# Fitting a nanobody to a DUF3775 domain-containing protein

A tryptophan sits in a helix of the DUF3775 domain-containing protein, sharing a patch of surface with an arginine, a tyrosine and several loop residues. That patch was the target for a nanobody that went through rounds of mutation, each made on the best design so far. All structures and outcomes here came from computer prediction, and none was confirmed by experiment.

Target sequence: MLDISTYKIAQIILMARELDRAEGELRGFLENLTEEEAVSLVAVMWIGRDTFGPDELEDAKQTAREEASSPTADYLLGTPHLSDHLENGLDALGLSASDDEDDLVRGG

Starting nanobody: QLQLVESGGGLVQAGGSMRLSCAASRNIRLYEMGWHRQAPGKQRELVAKIGRGHAKYADSVKGRFTISRDNTKNTVYLQMNSLKVEDTAVYYCAARFLWGDGLYWGQGTQVTVSS

Modelled complex:
């Protein structure tokens, strides 16, 4: 089960594409996530990066929960292609942030 | 700090099989492991990678190559079947710590497929 909304993931994707402007905003957003939201987010990224398969979501979440060696914000902000990994991870899980991203850009 | 040593390379005829091994100097449980290759005059390319049990392959090797890992022996394998001349390359073992961003590389092992 994914413990972070696709709307929050869409917000993160948009900020990650604009890091020259949005890095501080993204860091603050990531730092305010609950533990289970952060775990789910890392798991989605790992699935999008093909480190875990989409049928391994709960294993990925448990691995992120148990094995974090730095704050989630530091890890994710240092991850190349973060926005692409998150979108690919949602796609692999049968989810999408595209409508949420459009809403955020147009009127959100 | 993590050291990777490949073995098992050599000369093989087209259509043949070969198994590469990669021994790691420490526990690899929390590493994504992989094999890359570099043919003469070409850029290094991903061949296969494996996380906890999920494996991903380059299109050119799907169905012919199998990556596997044995965490109790800190070893990763690449079983290569139905080898083609174009599989000739130096093969490199690679590791990425799950909570990190860099790759550790072995020194490589030559695989030469003759026709």
């Amino acid at each position: 089960m994914l413990d972070i909304s696709t709307y929050k993931i869409a917000q993160i994707i948009l900020m990650a594409r604009e890091l020259d402007r949005a890095e501080g905003e993204l860091r603050g957003f990531l730092e305010n996530l609950t533990e289970e939201e952060a775990v789910s987010l890392v798991a989605v990224m790992w699935i999008g990066r093909d480190t875990f398969g989409p049928d391994e979501l709960e294993d990925a979440k448990q691995t992120a929960r148990e094995e974090a060696s730095s704050p989630t914000a530091d890890y994710l902000l240092g991850t190349p292609h973060l926005s692409d990994h998150l979108e690919n991870g949602l796609d692999a899980l049968g989810l999408s942030a595209s409508d949420d991203e459009d809403d955020l850009v147009r009127g959100g | 700090q993590l050291q990777l040593v490949e073995s098992g390379g050599g000369l093989v005829q087209a259509g043949g099989s070969m198994r590469l091994s990669c021994a790691a100097s420490r526990n690899i449980r929390l590493y994504e492991m992989g094999w890359h290759r570099q043919a003469p005059g070409k850029q290094r390319e991903l061949v296969a990678k494996i996380g906890r049990g999920h494996a991903k392959y380059a299109d050119s090797v799907k169905g012919r190559f199998t990556i596997s890992r044995d965490n109790t022996k800190n070893t990763v394998y690449l079983q290569m079947n139905s080898l083609k001349v174009e599989d000739t390359a130096v093969y490199y073992c690679a590791a990425r710590f799950l909570w990190g961003d860099g790759l550790y590389w072995g020194q490589g092992t030559q695989v030469t497929v003759s026709s």

Residues are numbered sequentially along each chain, without an antibody numbering scheme. In the starting model, the binder's CDR3 loop set Trp99 against target Trp46, Val42, Ala64, Ala68, Ser69 and Tyr75, with hydrogen bonds to Ser70. CDR2 lay along the target loop around Asp50 and Phe52, while CDR1 reached target Thr51 and Glu67.

## Round 1: Arg52Lys/Lys56Arg/Arg96Gln/Leu98Ile

The predicted affinity of this variant came out behind that of the starting design. In CDR2, Arg52 had rested on target Phe52 and Lys56 had formed a salt bridge with target Asp50. In CDR3, Arg96Gln removed a positive charge close to target Arg49, which might have eased repulsion. The variant could not be placed reliably, however, so the cause of the loss stayed unclear.

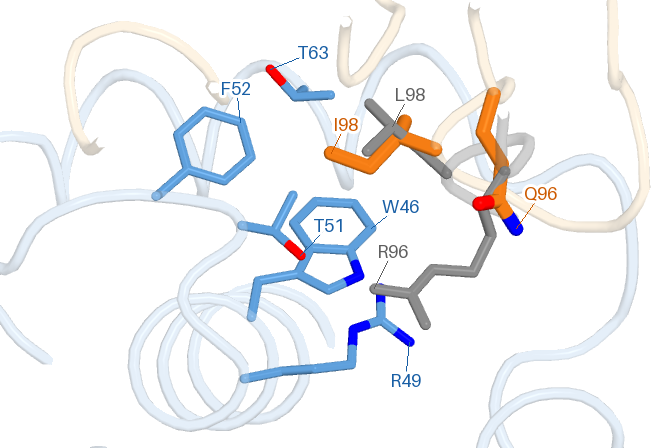
Leu98Ile and Arg96Gln near target Trp46, Arg49 and Thr51, with old side chains in gray, new ones in orange and target residues in blue. Dashes in these pictures mark polar contacts in a single prediction; the text counts only contacts that most of the models share.

## Round 2: Leu98Tyr/Gly100Leu

Leu98Tyr/Gly100Leu was expected to lower affinity for the target. The backbone of Leu98 had hydrogen-bonded to target Tyr75, which Gly100 only grazed. Larger side chains on both sides of binder Trp99 may have crowded CDR3, though no dependable complex emerged to show it.

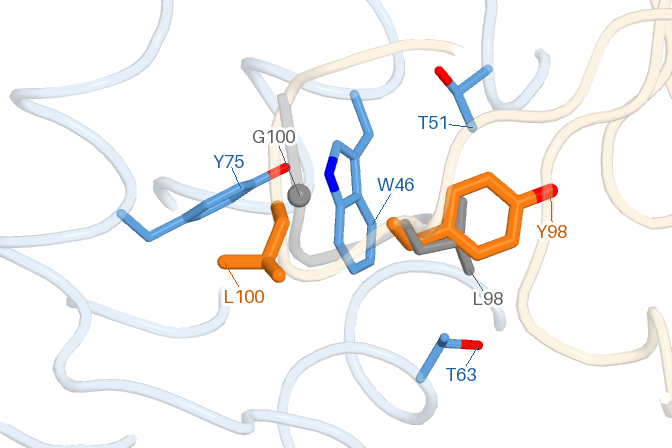
Leu98Tyr and Gly100Leu overlaid on the earlier pose, near target Trp46, Thr51 and Tyr75.

## Round 3: Arg29Asn/Leu30Lys/Glu32Arg/Trp99Tyr

For this variant, modelled binding deteriorated sharply. The CDR1 mutations replaced Arg29 and Leu30, which had met target Glu67 through a salt bridge and packing, and Glu32, which had hydrogen-bonded to target Thr51. Trp99 also gave way to a smaller ring. With the binder's position now uncertain, any of these could have been responsible.

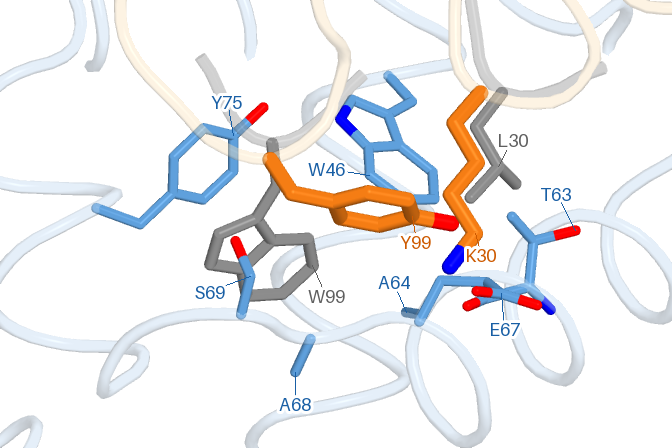
Trp99Tyr and Leu30Lys overlaid on the earlier pose, near target Trp46, Glu67 and Tyr75.

## Round 4: His54Tyr/Trp99Leu

The His54Tyr/Trp99Leu variant's computed affinity seemed lower than the starting design's. His54 in CDR2 had lain against target Asp50, Phe52 and Gly53. No clear binding arrangement was found, but leucine plausibly could not cover the broad surface that Trp99 had occupied around target Trp46.

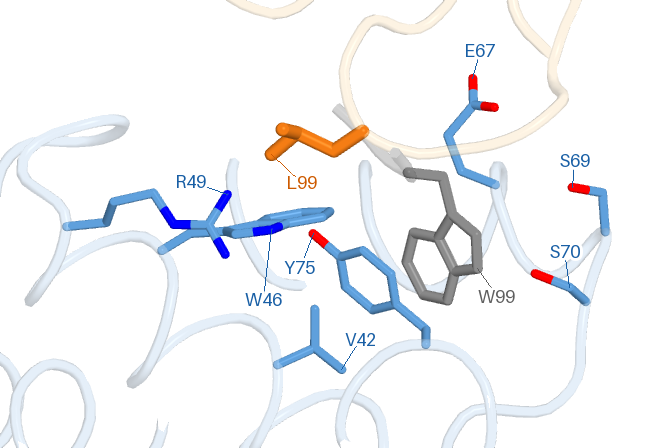
Trp99Leu among target Val42, Trp46, Ser70 and Tyr75.

## Round 5: Glu32Tyr/Gly51Asn

Set against the starting design, Glu32Tyr/Gly51Asn fell behind in predicted affinity. Both positions had faced target Thr51, Glu32 with a hydrogen bond and Gly51 with only a glancing contact. A bulky ring may have been a poor substitute for the carboxylate, although the model was too uncertain to say.

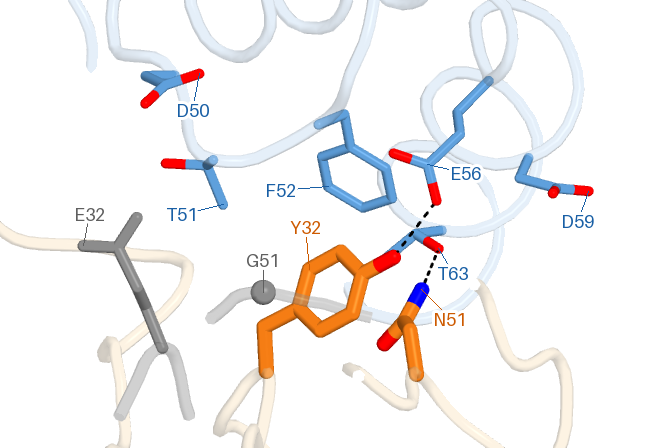
Glu32Tyr and Gly51Asn beside target Asp50, Thr51 and Phe52.

## Round 6: Arg29Glu/Gly51Asn

Arg29Glu/Gly51Asn was expected to leave affinity about the same. Reversing the charge at binder position 29 removed the salt bridge to target Glu67, and His54 lost contact with target Asp50. Meanwhile, Asn51 settled against target Thr51 and hydrogen-bonded to its backbone. The gains and losses may have cancelled, and the starting design was kept.

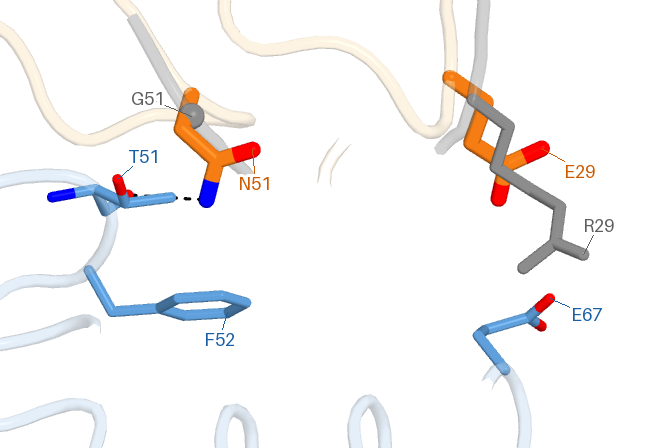
Gly51Asn and Arg29Glu with target Thr51, Phe52 and Glu67.

## Round 7: Leu98Val/Asp101Asn

For Leu98Val/Asp101Asn, binding was predicted to improve. Val98 packed against target Trp46 and Thr51, and its backbone hydrogen-bonded to Trp46 and Arg49 as well as Tyr75. Where Asp101 had merely brushed target Gly78, Asn101 rested on Thr79 and Pro80. The backbone of binder Gly100 also gained a bond to target Arg49.

A shorter branched side chain and a neutral amide apparently let CDR3 sit more snugly, outweighing losses that included Arg29's salt bridge. Both mutations were carried forward.

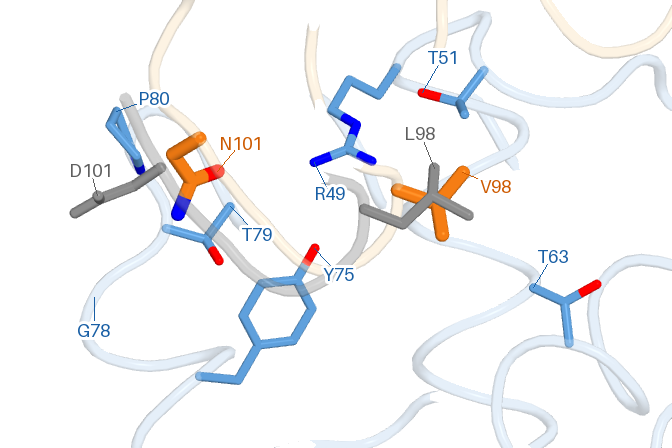
Leu98Val and Asp101Asn near target Arg49, Tyr75, Thr79 and Pro80.

## Round 8: Gly51Asn/His54Tyr/Phe97Leu/Val98Ile

This variant's modelled affinity appeared far higher than that of the best design so far. Asn51 again bonded to the backbone of target Thr51, and Tyr54 regained a contact with target Phe52 that histidine had lost in round 7. Ile98 kept valine's contacts, while Leu97 made no lasting contact in place of Phe97's marginal ones. Gly100 added a backbone bond to target Tyr75.

A closer fit of CDR2 to the target loop was a plausible reason, though no single mutation could be credited. All four were kept.

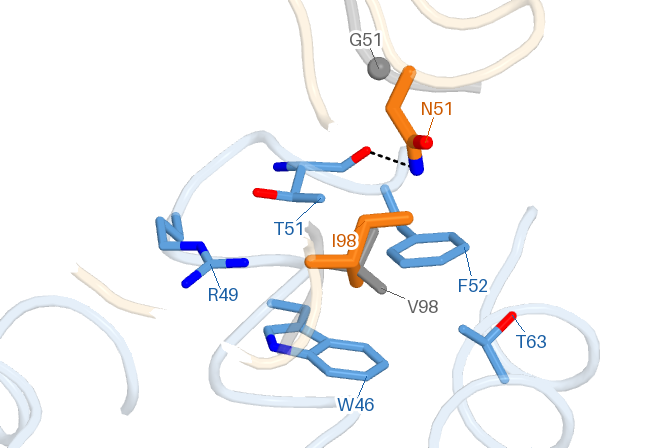
Val98Ile and Gly51Asn near target Trp46, Arg49, Thr51 and Phe52.

## Round 9: Lys56Arg/Ile98Glu

The computed affinity of Lys56Arg/Ile98Glu came out far behind that of the round 8 design. Glu98 formed a salt bridge with target Arg49 and a hydrogen bond to Tyr75, but isoleucine's backbone bonds and its packing against target Trp46 disappeared. The binder shifted, Arg56 lacked lysine's contact with target Asp50, and Glu32 let go of target Thr51. The new charge pair seemed a poor trade for that network.

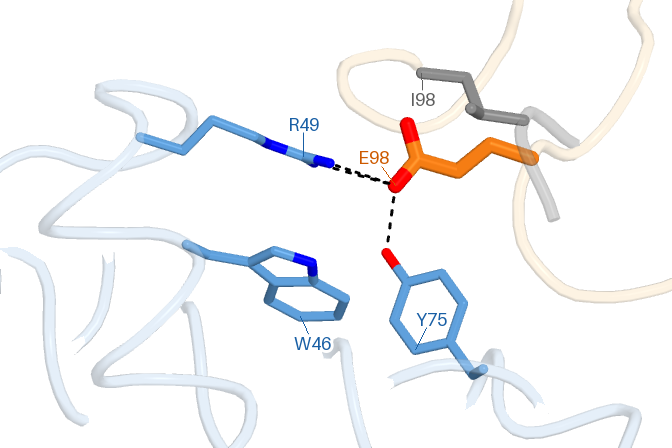
Ile98Glu with target Trp46, Arg49 and Tyr75, the old binder overlaid on the new pose.

## Round 10: Arg52Gly/Tyr54Phe/Ile98Leu/Gly100Arg

These mutations were expected to lower affinity greatly. Binder Arg52, by now hydrogen-bonded to target Thr63, lost its side chain, Tyr54 lost its hydroxyl, and position 98 returned to leucine. A long arginine replaced Gly100, whose backbone had bonded to target Arg49 and Tyr75. Crowding there was possible, but the variant had no trustworthy pose to confirm it.

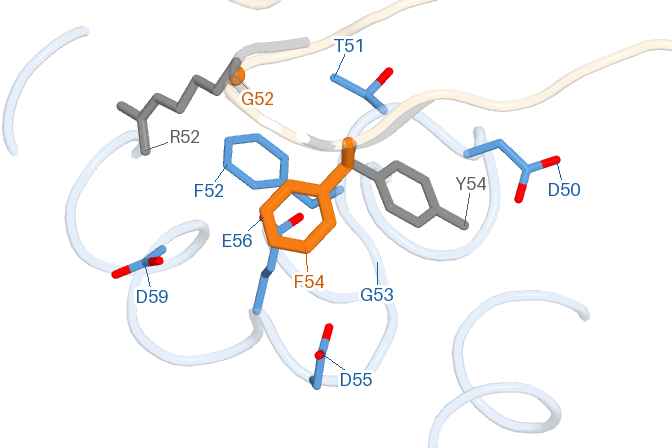
Tyr54Phe and Arg52Gly overlaid on the earlier pose, near target Asp50, Phe52 and Glu56.

## Round 11: Arg29Tyr/Ile98Tyr

For Arg29Tyr/Ile98Tyr, predicted binding deteriorated badly. Binder position 29 had no stable contact before or after. Tyr98 retained isoleucine's contacts and reached further, to target Phe52 and Thr63, while Tyr54 traded target Asp50 for Glu56. These contacts did not explain so large a drop.

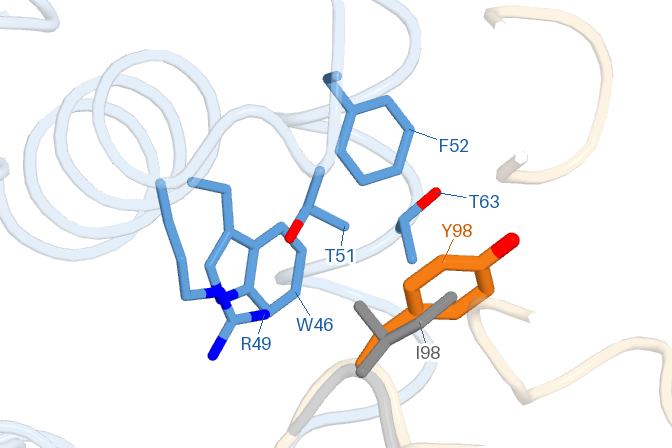
Ile98Tyr among target Trp46, Thr51, Phe52 and Thr63.

## Round 12: Leu30Phe/Asn101Gly

The Leu30Phe/Asn101Gly variant's computed affinity seemed far lower than that of the best design so far. Phe30 leaned on target Glu67 just as leucine had. Gly101, however, lost asparagine's hydrogen bonds to target Gly78 and Thr79 and its packing against Thr79 and Pro80. Neighbouring Gly100 lost its backbone bonds too, suggesting that Asn101 had helped hold this stretch of CDR3 in place.

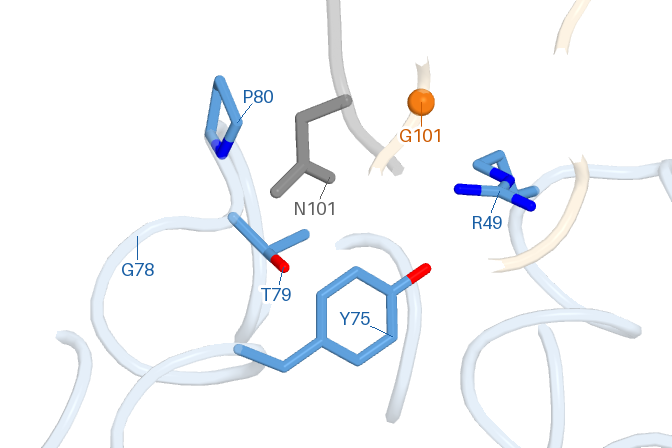
Asn101Gly near target Tyr75, Gly78, Thr79 and Pro80.

## Round 13: Ile98Tyr/Asn101Ser

In predicted affinity, Ile98Tyr/Asn101Ser trailed the best design so far. Tyr98 again extended to target Phe52 and Thr63, but Ser101, perhaps too short, kept none of asparagine's contacts. Binder Lys49 gained a salt bridge with target Asp50, while CDR1 lost its packing against target Glu67 and its hydrogen bond to Thr51.

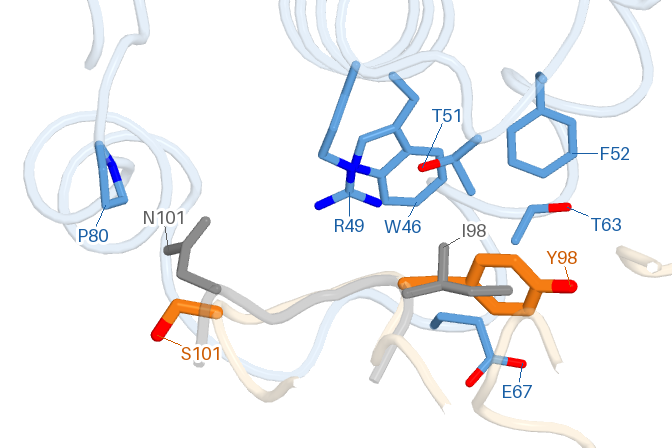
Ile98Tyr and Asn101Ser with target Trp46, Phe52, Thr63 and Pro80.

## Round 14: Leu30Asp/Glu32Arg/Arg96Gly/Asn101Ile

This combination was expected to weaken affinity severely. It put an acid where Leu30 had touched target Glu67, reversed the charge facing target Thr51, removed the side chain lying against target Arg49, and took away Asn101's hydrogen-bonding amide. Each was a plausible liability, and no reliable complex was available to separate them.

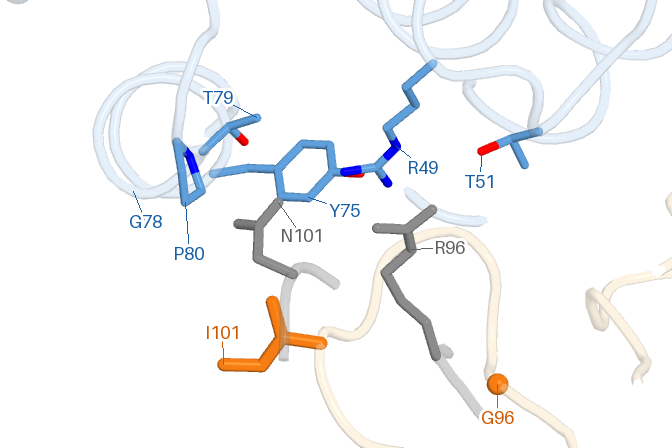
Asn101Ile and Arg96Gly near target Arg49, Tyr75 and Thr79.

## Round 15: Asn51Phe/Ile98Val

For Asn51Phe/Ile98Val, modelled binding improved on the round 8 design. Phe51 gave up asparagine's hydrogen bond but lay against both target Thr51 and Phe52. Val98 preserved the backbone bonds and the packing against target Trp46, and touched Thr63 instead of Thr51. Aromatic packing may have more than repaid the lost bond, though the two mutations were not tested apart. Both were carried forward.

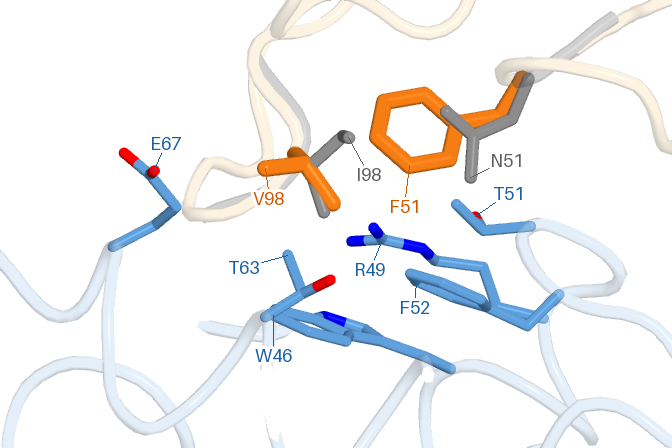
Ile98Val and Asn51Phe near target Trp46, Thr51, Phe52 and Thr63.

## Round 16: Phe51Gly/Asn101Asp

The Phe51Gly/Asn101Asp variant's predicted affinity appeared far lower than that of the best design so far. Restoring these two starting residues removed the ring from target Thr51 and Phe52 and returned a negative charge beside target Gly78. Aspartate's side chain cannot donate a hydrogen bond to a backbone carbonyl as asparagine's can, which may have mattered, but the binder's placement was too uncertain to tell.

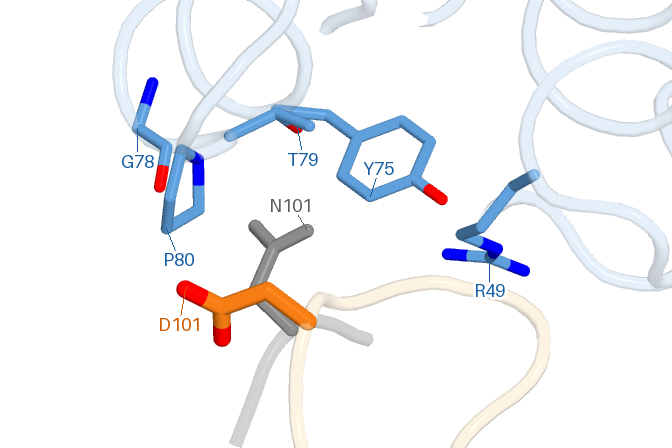
Asn101Asp beside target Gly78, Thr79 and Pro80.

## The final design

The round 15 design was the best overall, with a confidently modelled interface and predicted binding far better than the starting nanobody's. It carried Gly51Phe/His54Tyr/Phe97Leu/Leu98Val/Asp101Asn.

Final nanobody: QLQLVESGGGLVQAGGSMRLSCAASRNIRLYEMGWHRQAPGKQRELVAKIFRGYAKYADSVKGRFTISRDNTKNTVYLQMNSLKVEDTAVYYCAARLVWGNGLYWGQGTQVTVSS

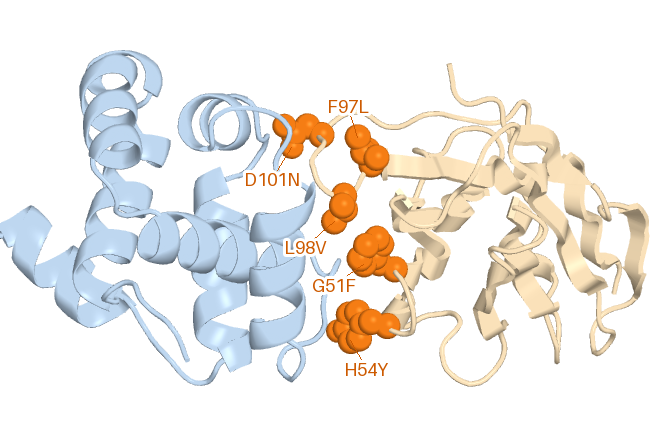
The final complex, with the target in pale blue, the binder in pale orange and the side chains that differ from the start as orange spheres.

## What this target wants from a binder

The predictions favored an interface built around CDR3, with Trp99 spread across the patch at target Trp46 and the backbone on either side bonded to target Arg49 and Tyr75. Binder position 98 did best with compact, beta-branched valine or isoleucine, position 100 with glycine, and position 101 with asparagine, which bonded to target Gly78 and Thr79.

Along the target loop from Asp50 to Gly53, they favored aromatic side chains at binder positions 51 and 54, supported by polar contacts from Glu32, Lys49 and Lys56. Binder Arg29's salt bridge appeared dispensable, and Arg96 was tolerated beside target Arg49 despite their like charges.

The predictions went against variants that shrank Trp99, put tyrosine or glutamate at 98, enlarged Gly100, or replaced Glu32 or Asn101. Because every round combined mutations, these preferences remain inferences. Taken together, they favored protecting CDR3's backbone hydrogen bonds and its compact fit over adding bulk or charge to that loop.